Student: This site on the bacterial UPF0102 protein HZB85_03180 mixes greasy side chains on a helix and neighbouring strands with charged groups and exposed backbone. How does an 81-residue minibinder cover the oily parts without stranding the polar ones?

The target sequence: MAIDKLAIGRMGEDAAARALKKNGYMIVAKNFRCRFGEIDIIAKDGKTLVFVEVKTRASDAFGTPGASVDARKQRRIITASSIYMNENGLDDAAVRFDVVGVDTSGGEVLRVEIIRDAFGA

The starting binder: SRKTAAERIAEDRVERAERIALAERTRAAIAEVERNSSGEDAEMDLRILKFILHQAEVRVRLAEEDMAELRIMMELGIEPQ

Tutor: Its second helix lies across the site, offering both kinds of chemistry. All structures and binding effects here are computed, and none is measured. Each mutant is compared with the template, meaning the best design so far.

Student: Can the binder replacement F51A be regarded as beneficial?

Tutor: No, it is predicted to be highly detrimental. Binder Phe51 nestles against target Ile78, Ser82, Met85, Val95 and Phe97, bridging helix and strand. With alanine, no reliable binding arrangement emerges, probably because a methyl group leaves this mostly hydrophobic hollow unfilled.

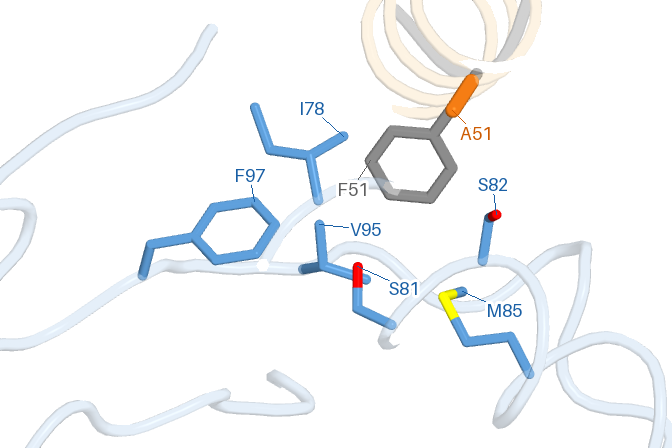
F51A laid onto the template's pose near target Ile78, Met85 and Phe97, with the old side chain gray, the new one orange and target residues blue. Each close-up shows one of several predicted models, with close polar atoms joined by dashes; only those that persist from model to model count as bonds in the text.

Student: What's the binding outcome of M44I/F51Y?

Tutor: A large predicted reduction. Binder Met44 rests on target Phe36 and Thr79, but the mutant's placement is too uncertain to assign new contacts. Tyrosine might bury a hydroxyl in the greasy hollow, though this pair alone cannot separate the replacements.

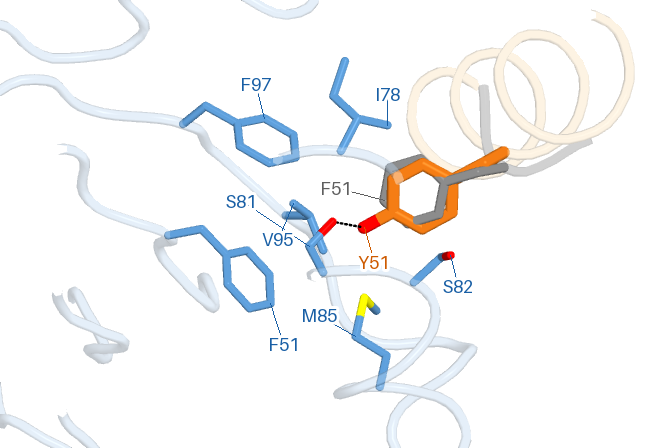
F51Y with target Ile78, Met85, Val95 and Phe97.

Student: Should R47Q/R61G be considered a gain-of-binding mutant?

Tutor: No, it is predicted to lose binding, and its docking becomes uncertain. Binder Arg47 has no stable partner in the template, and Arg61 only grazes target Asp92. Losing positive charge or putting flexible glycine in a helix could matter, but neither replacement is isolated.

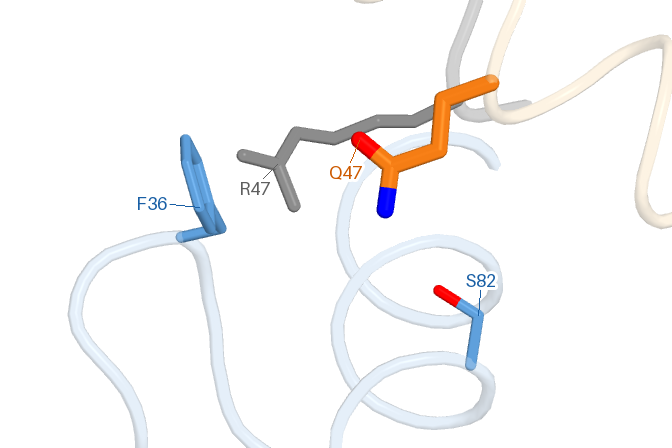
R47Q with target Phe36 and Ser82.

Student: Can R19G/F51E be regarded as beneficial?

Tutor: No, it is strongly detrimental in the prediction, with no dependable pose. Arg19, on the binder's first helix, just brushes target Ala121. Glutamate at 51 would bring charge into the hydrophobic hollow, a plausible cost, although the glycine may contribute too.

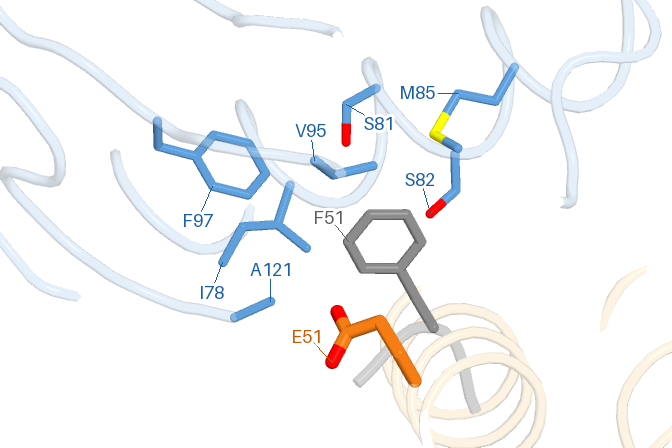
F51E with target Ile78, Met85, Val95 and Phe97.

Student: What's the outcome of I48L/F51L?

Tutor: A steep reduction in computed binding. Binder Ile48 normally lies against target Arg75 and Ile78, beside the Phe51 hollow, and this mutant finds no convincing fit. Both leucines are hydrophobic, so shape seems to matter at one or both positions.

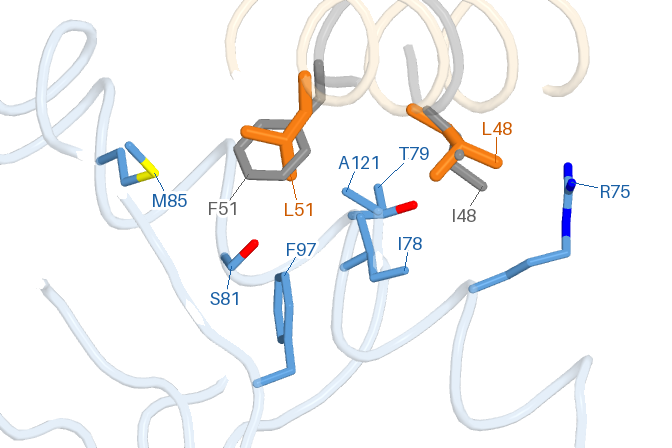
I48L/F51L with target Arg75, Ile78, Met85 and Phe97.

Student: Does I48D gain binding?

Tutor: No, it loses a great deal of predicted binding, and cannot be placed with confidence. Aspartate might seem a partner for target Arg75, but it removes the nonpolar surface that covers Ile78, which probably matters more.

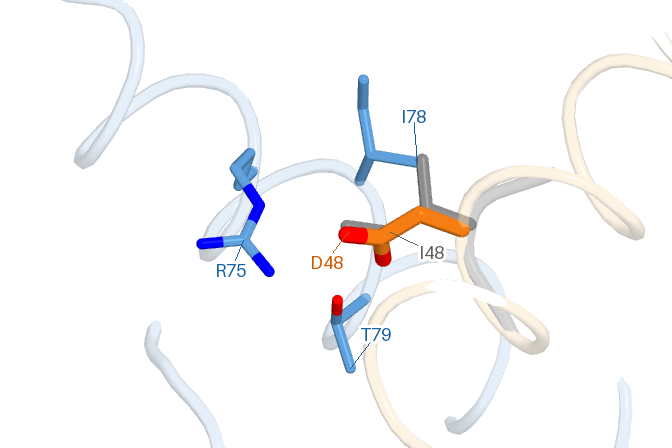
I48D laid onto the template's pose, with target Arg75, Ile78 and Thr79.

Student: Is V58Y beneficial for engaging the target?

Tutor: No, it is predicted to be detrimental. Binder Val58 sits against target Asp92 and Ala94. Tyrosine adds contact with Ala93 and a hydrogen bond to the Asp92 backbone, but binder Phe51 loses touch with target Phe97. Bulk against this loop may disturb the central packing.

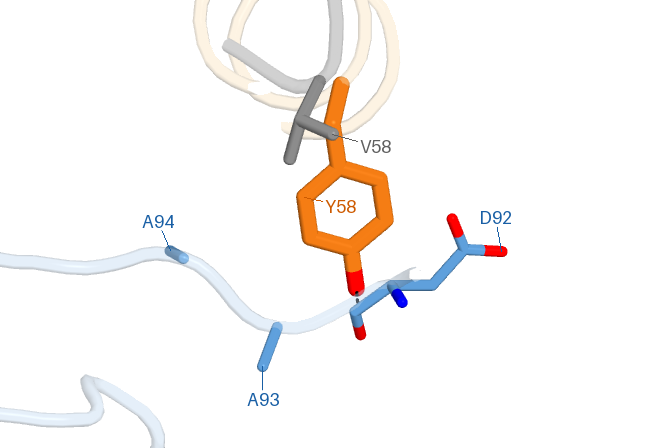
V58Y with target Asp92, Ala93 and Ala94.

Student: What does R61L do to binding?

Tutor: It brings a large predicted reduction, leaving the binder's position unresolved. Arg61's light touch on target Asp92 hardly explains so much. Its positive charge may complement that acidic loop in a way leucine cannot.

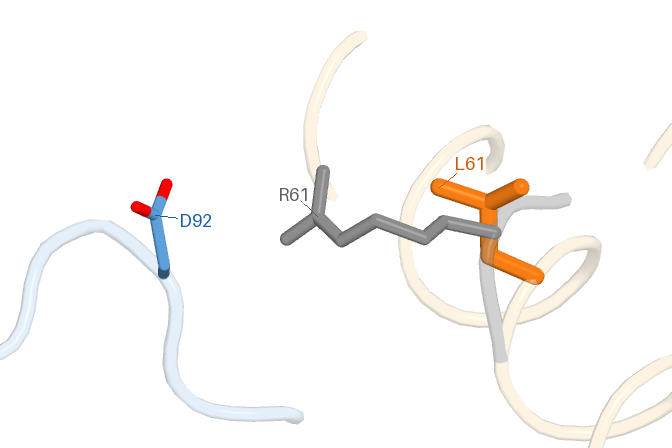
R61L with target Asp92.

Student: Should R61Y count as a gain?

Tutor: No, it loses modelled binding, again without a trustworthy pose. Tyrosine can donate a hydrogen bond but carries no charge. Glycine, leucine and tyrosine all remove the cation near target Asp92, which fits an electrostatic role.

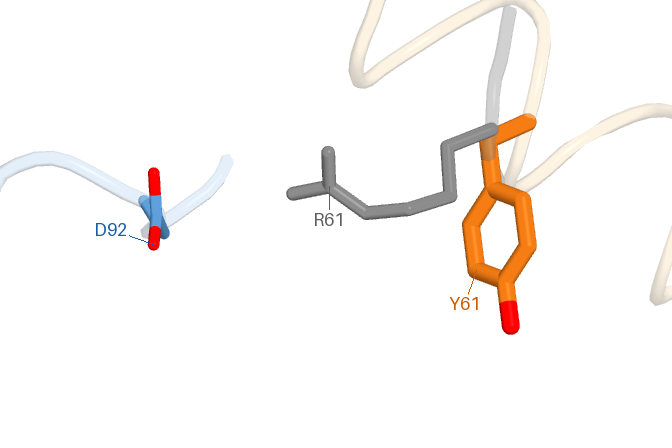
R61Y with target Asp92.

Student: Can M44I alone be regarded as beneficial?

Tutor: Yes, it is predicted to be beneficial, and this mutant becomes the template. Methionine's packing on target Phe36 and Thr79 gives way to glancing contact with Arg75 and Thr79, while binder Arg59 gains contact with target Ala94. Perhaps the shorter side chain lets the helix settle better. This also points to F51Y as the liability in the earlier pair.

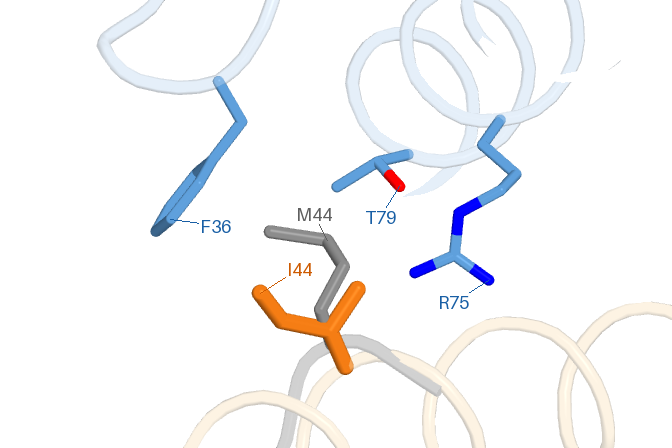
M44I with target Phe36, Arg75 and Thr79.

Student: What's the binding outcome of R59L?

Tutor: A sharp predicted reduction, with no credible docking. Binder Arg59 leans on target Ala94 and hydrogen bonds to the Val95 backbone. Leucine's side chain cannot make that bond, so it may leave the strand's edge unsatisfied.

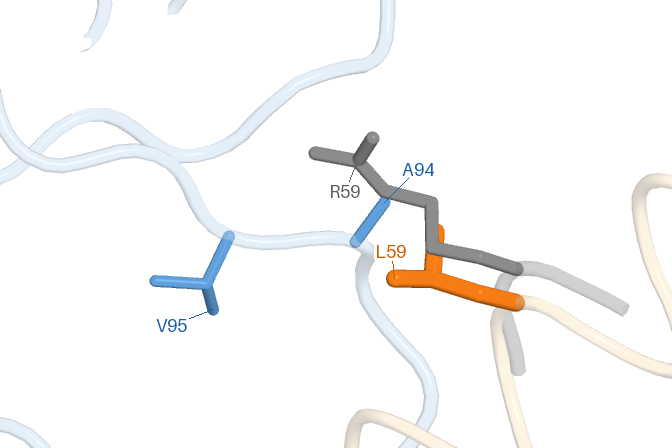
R59L with target Ala94 and Val95.

Student: Should I44Y be considered a gain?

Tutor: No, it is expected to lose binding. Where isoleucine makes only light contact, tyrosine presses on target Phe36 and Thr79 and hydrogen bonds to Thr79. However, binder Ile48 comes away from target Ile78. As with V58Y, a local gain seems to cost packing nearer the centre.

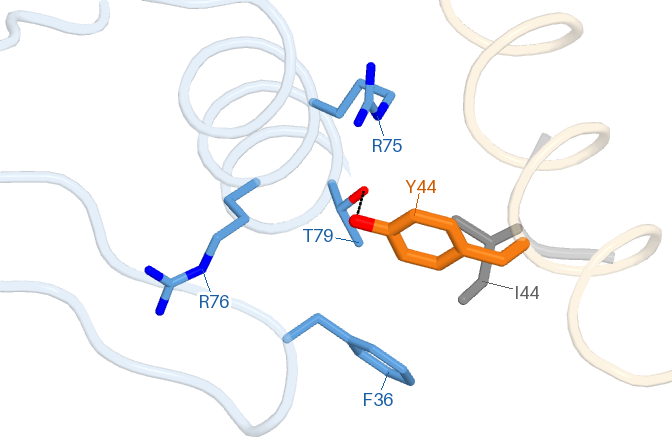
I44Y with target Phe36, Arg75 and Thr79.

Student: Is I48E beneficial?

Tutor: No, it is predicted to be very detrimental. Ile48's contacts with target Arg75 and Ile78 give way to an uncertain pose. Glutamate reaches farther than aspartate, yet both acids fare badly, suggesting this position needs a nonpolar side chain.

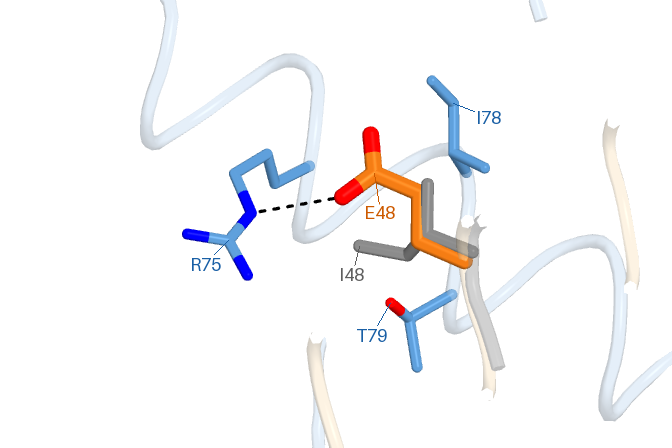
I48E with target Arg75, Ile78 and Thr79.

Student: What's the outcome of D45L?

Tutor: A reduction in predicted binding. Binder Asp45 forms a salt bridge with target Arg75, whereas leucine finds no lasting contact. The arginine apparently takes a charged partner from position 45 and nonpolar packing from position 48.

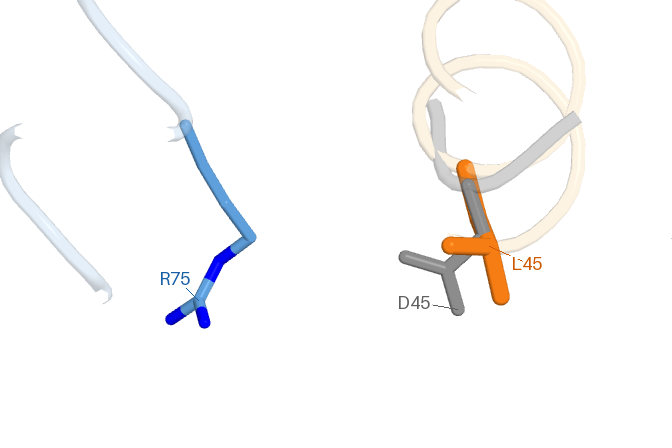
D45L with target Arg75.

Student: Should R47Y be considered a gain-of-binding replacement?

Tutor: Yes, it gains a great deal of predicted binding and joins the template. Binder Arg47 by now skims target Thr79 and Ser82. Tyrosine packs against both, plus Phe36 and Ile83, with a backbone hydrogen bond involving Ser82. The ring probably covers a patch that arginine leaves underused.

Nearby, binder Glu40 and Glu43 settle against target Phe36, and Glu43 forms a salt bridge with Arg35. Farther along, binder His54 loses its hydrogen bonds to target Asp91 and Asp92, and binder Arg59 leaves Ala94, but the gains appear to outweigh this.

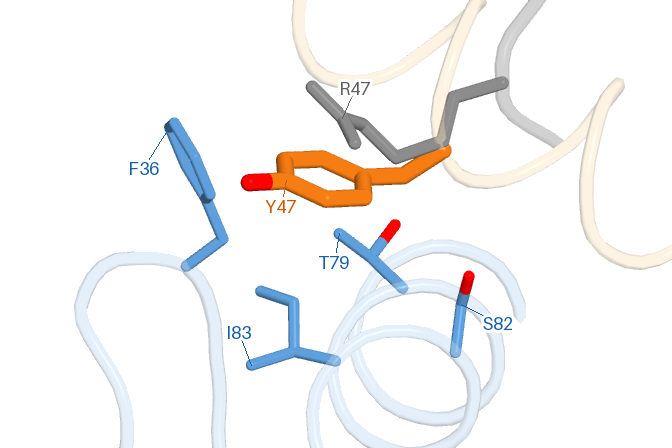
R47Y with target Phe36, Thr79, Ser82 and Ile83.

Student: Can L62V be regarded as beneficial?

Tutor: No, the prediction makes it severely detrimental. Binder Leu62 only brushes target Ala94, and valine makes no persistent contact. That small change does not explain the size of the loss. Valine's weaker helix preference, or altered packing within the binder, might contribute.

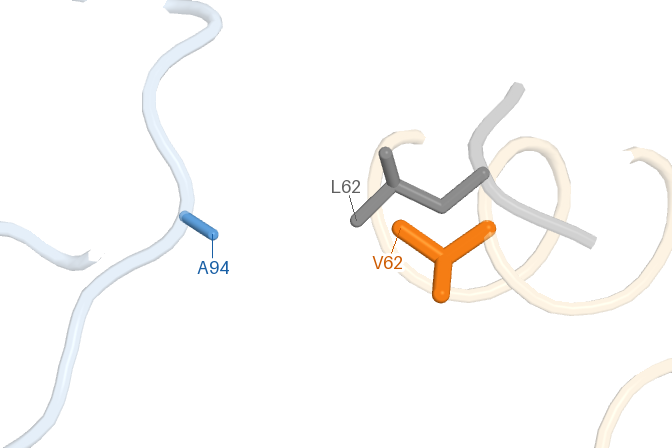
L62V with target Ala94.

Student: What's the binding outcome of H54N/E57Q?

Tutor: A predicted improvement, and both replacements enter the template. Binder His54 rests against target Asp91, and asparagine keeps that contact while restoring a hydrogen bond to its backbone. Neither Glu57 nor Gln57 holds a target contact, but removing negative charge near an acidic loop could help. Either replacement, or both, may be responsible.

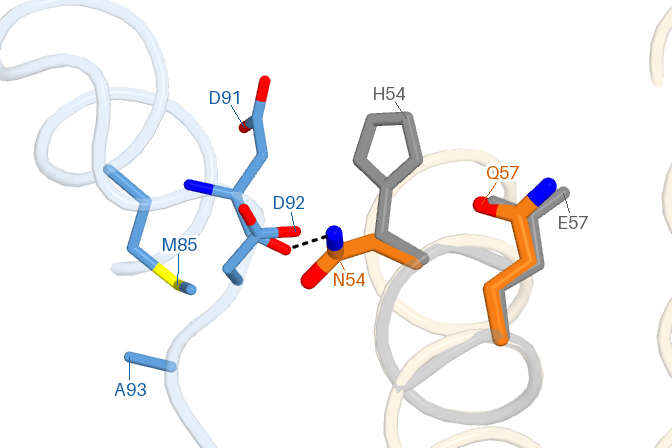
H54N/E57Q with target Met85, Asp91, Asp92 and Ala93.

Student: Does E32D gain binding?

Tutor: No, it is predicted to be neutral, so the template stays. Position 32 is on the binder's first helix, and neither acid engages the target. Shortening it while keeping its charge seems to matter little.

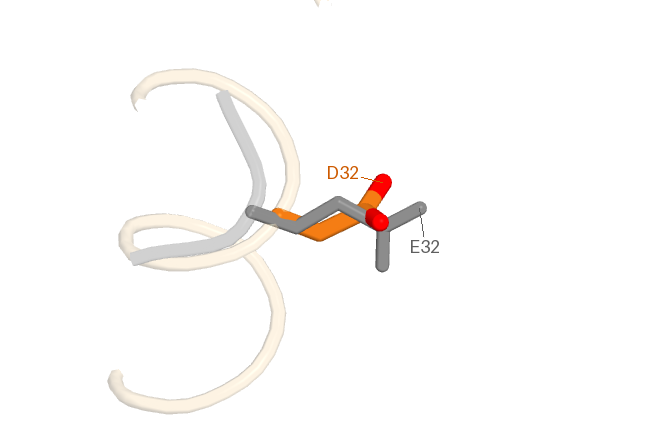
E32D, with no target residue close enough to be drawn.

Student: Can I52F/M74R be regarded as beneficial?

Tutor: No, it is predicted to be inconsequential and is not carried forward. Binder Ile52 grazes target Ala121, while phenylalanine packs on both Ala121 and Ile78. Position 74 stays clear of the target with either residue. The added contact brings no net benefit in this pair.

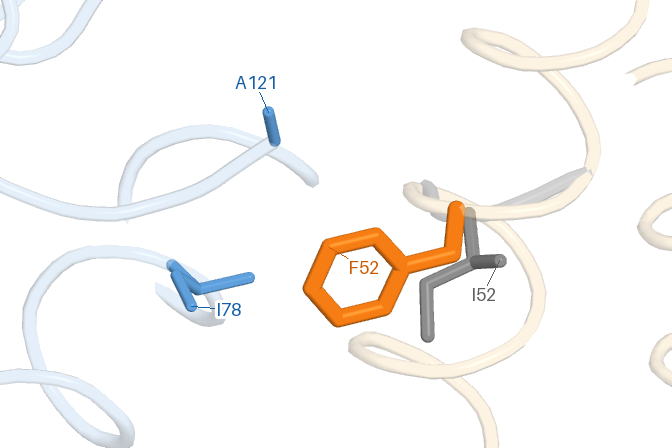
I52F with target Ile78 and Ala121.

Student: Which design comes out best overall?

Tutor: The one carrying M44I/R47Y/H54N/E57Q. Its predicted binding is far better than the starting design's, and its interface is modelled with confidence.

Its sequence: SRKTAAERIAEDRVERAERIALAERTRAAIAEVERNSSGEDAEIDLYILKFILNQAQVRVRLAEEDMAELRIMMELGIEPQ

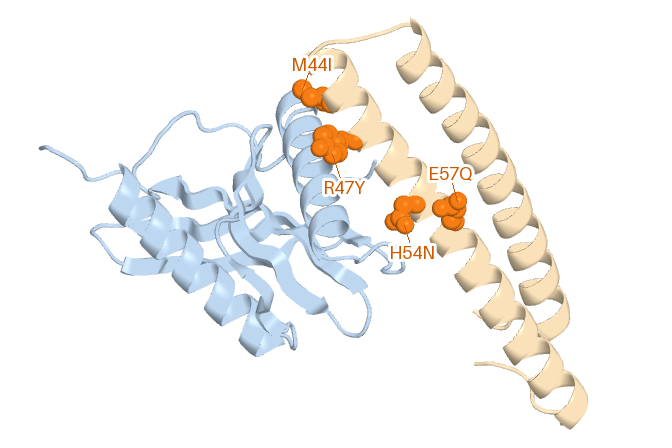
The final complex, with the target pale blue, the binder pale orange and side chains that differ from the start as orange spheres.

Student: So what does this target want from a binder?

Tutor: The predictions favor a helix with a well-fitted hydrophobic centre. That means Phe51 in the hollow around target Ile78, Met85, Val95 and Phe97, Ile48 against Arg75 and Ile78, and Tyr47 across Phe36, Thr79, Ser82 and Ile83. Compact nonpolar residues suit the flanking positions 44 and 58.

Around that centre, they favor matched polar groups. Binder Glu43 and Asp45 pair with target Arg35 and Arg75, and in the final model binder Arg61 forms a salt bridge with Asp92. Binder Asn54 hydrogen bonds to the backbone of target Asp91, and Gln55 to that of Ala93 and Val95. Arg59 and Leu62 are worth keeping, though the final contacts do not show why.

They disfavor replacing Phe51, putting acids at 48, removing the charges at 45, 59 or 61, and placing tyrosine at 44 or 58. Extra contacts appear to help only when the central packing survives.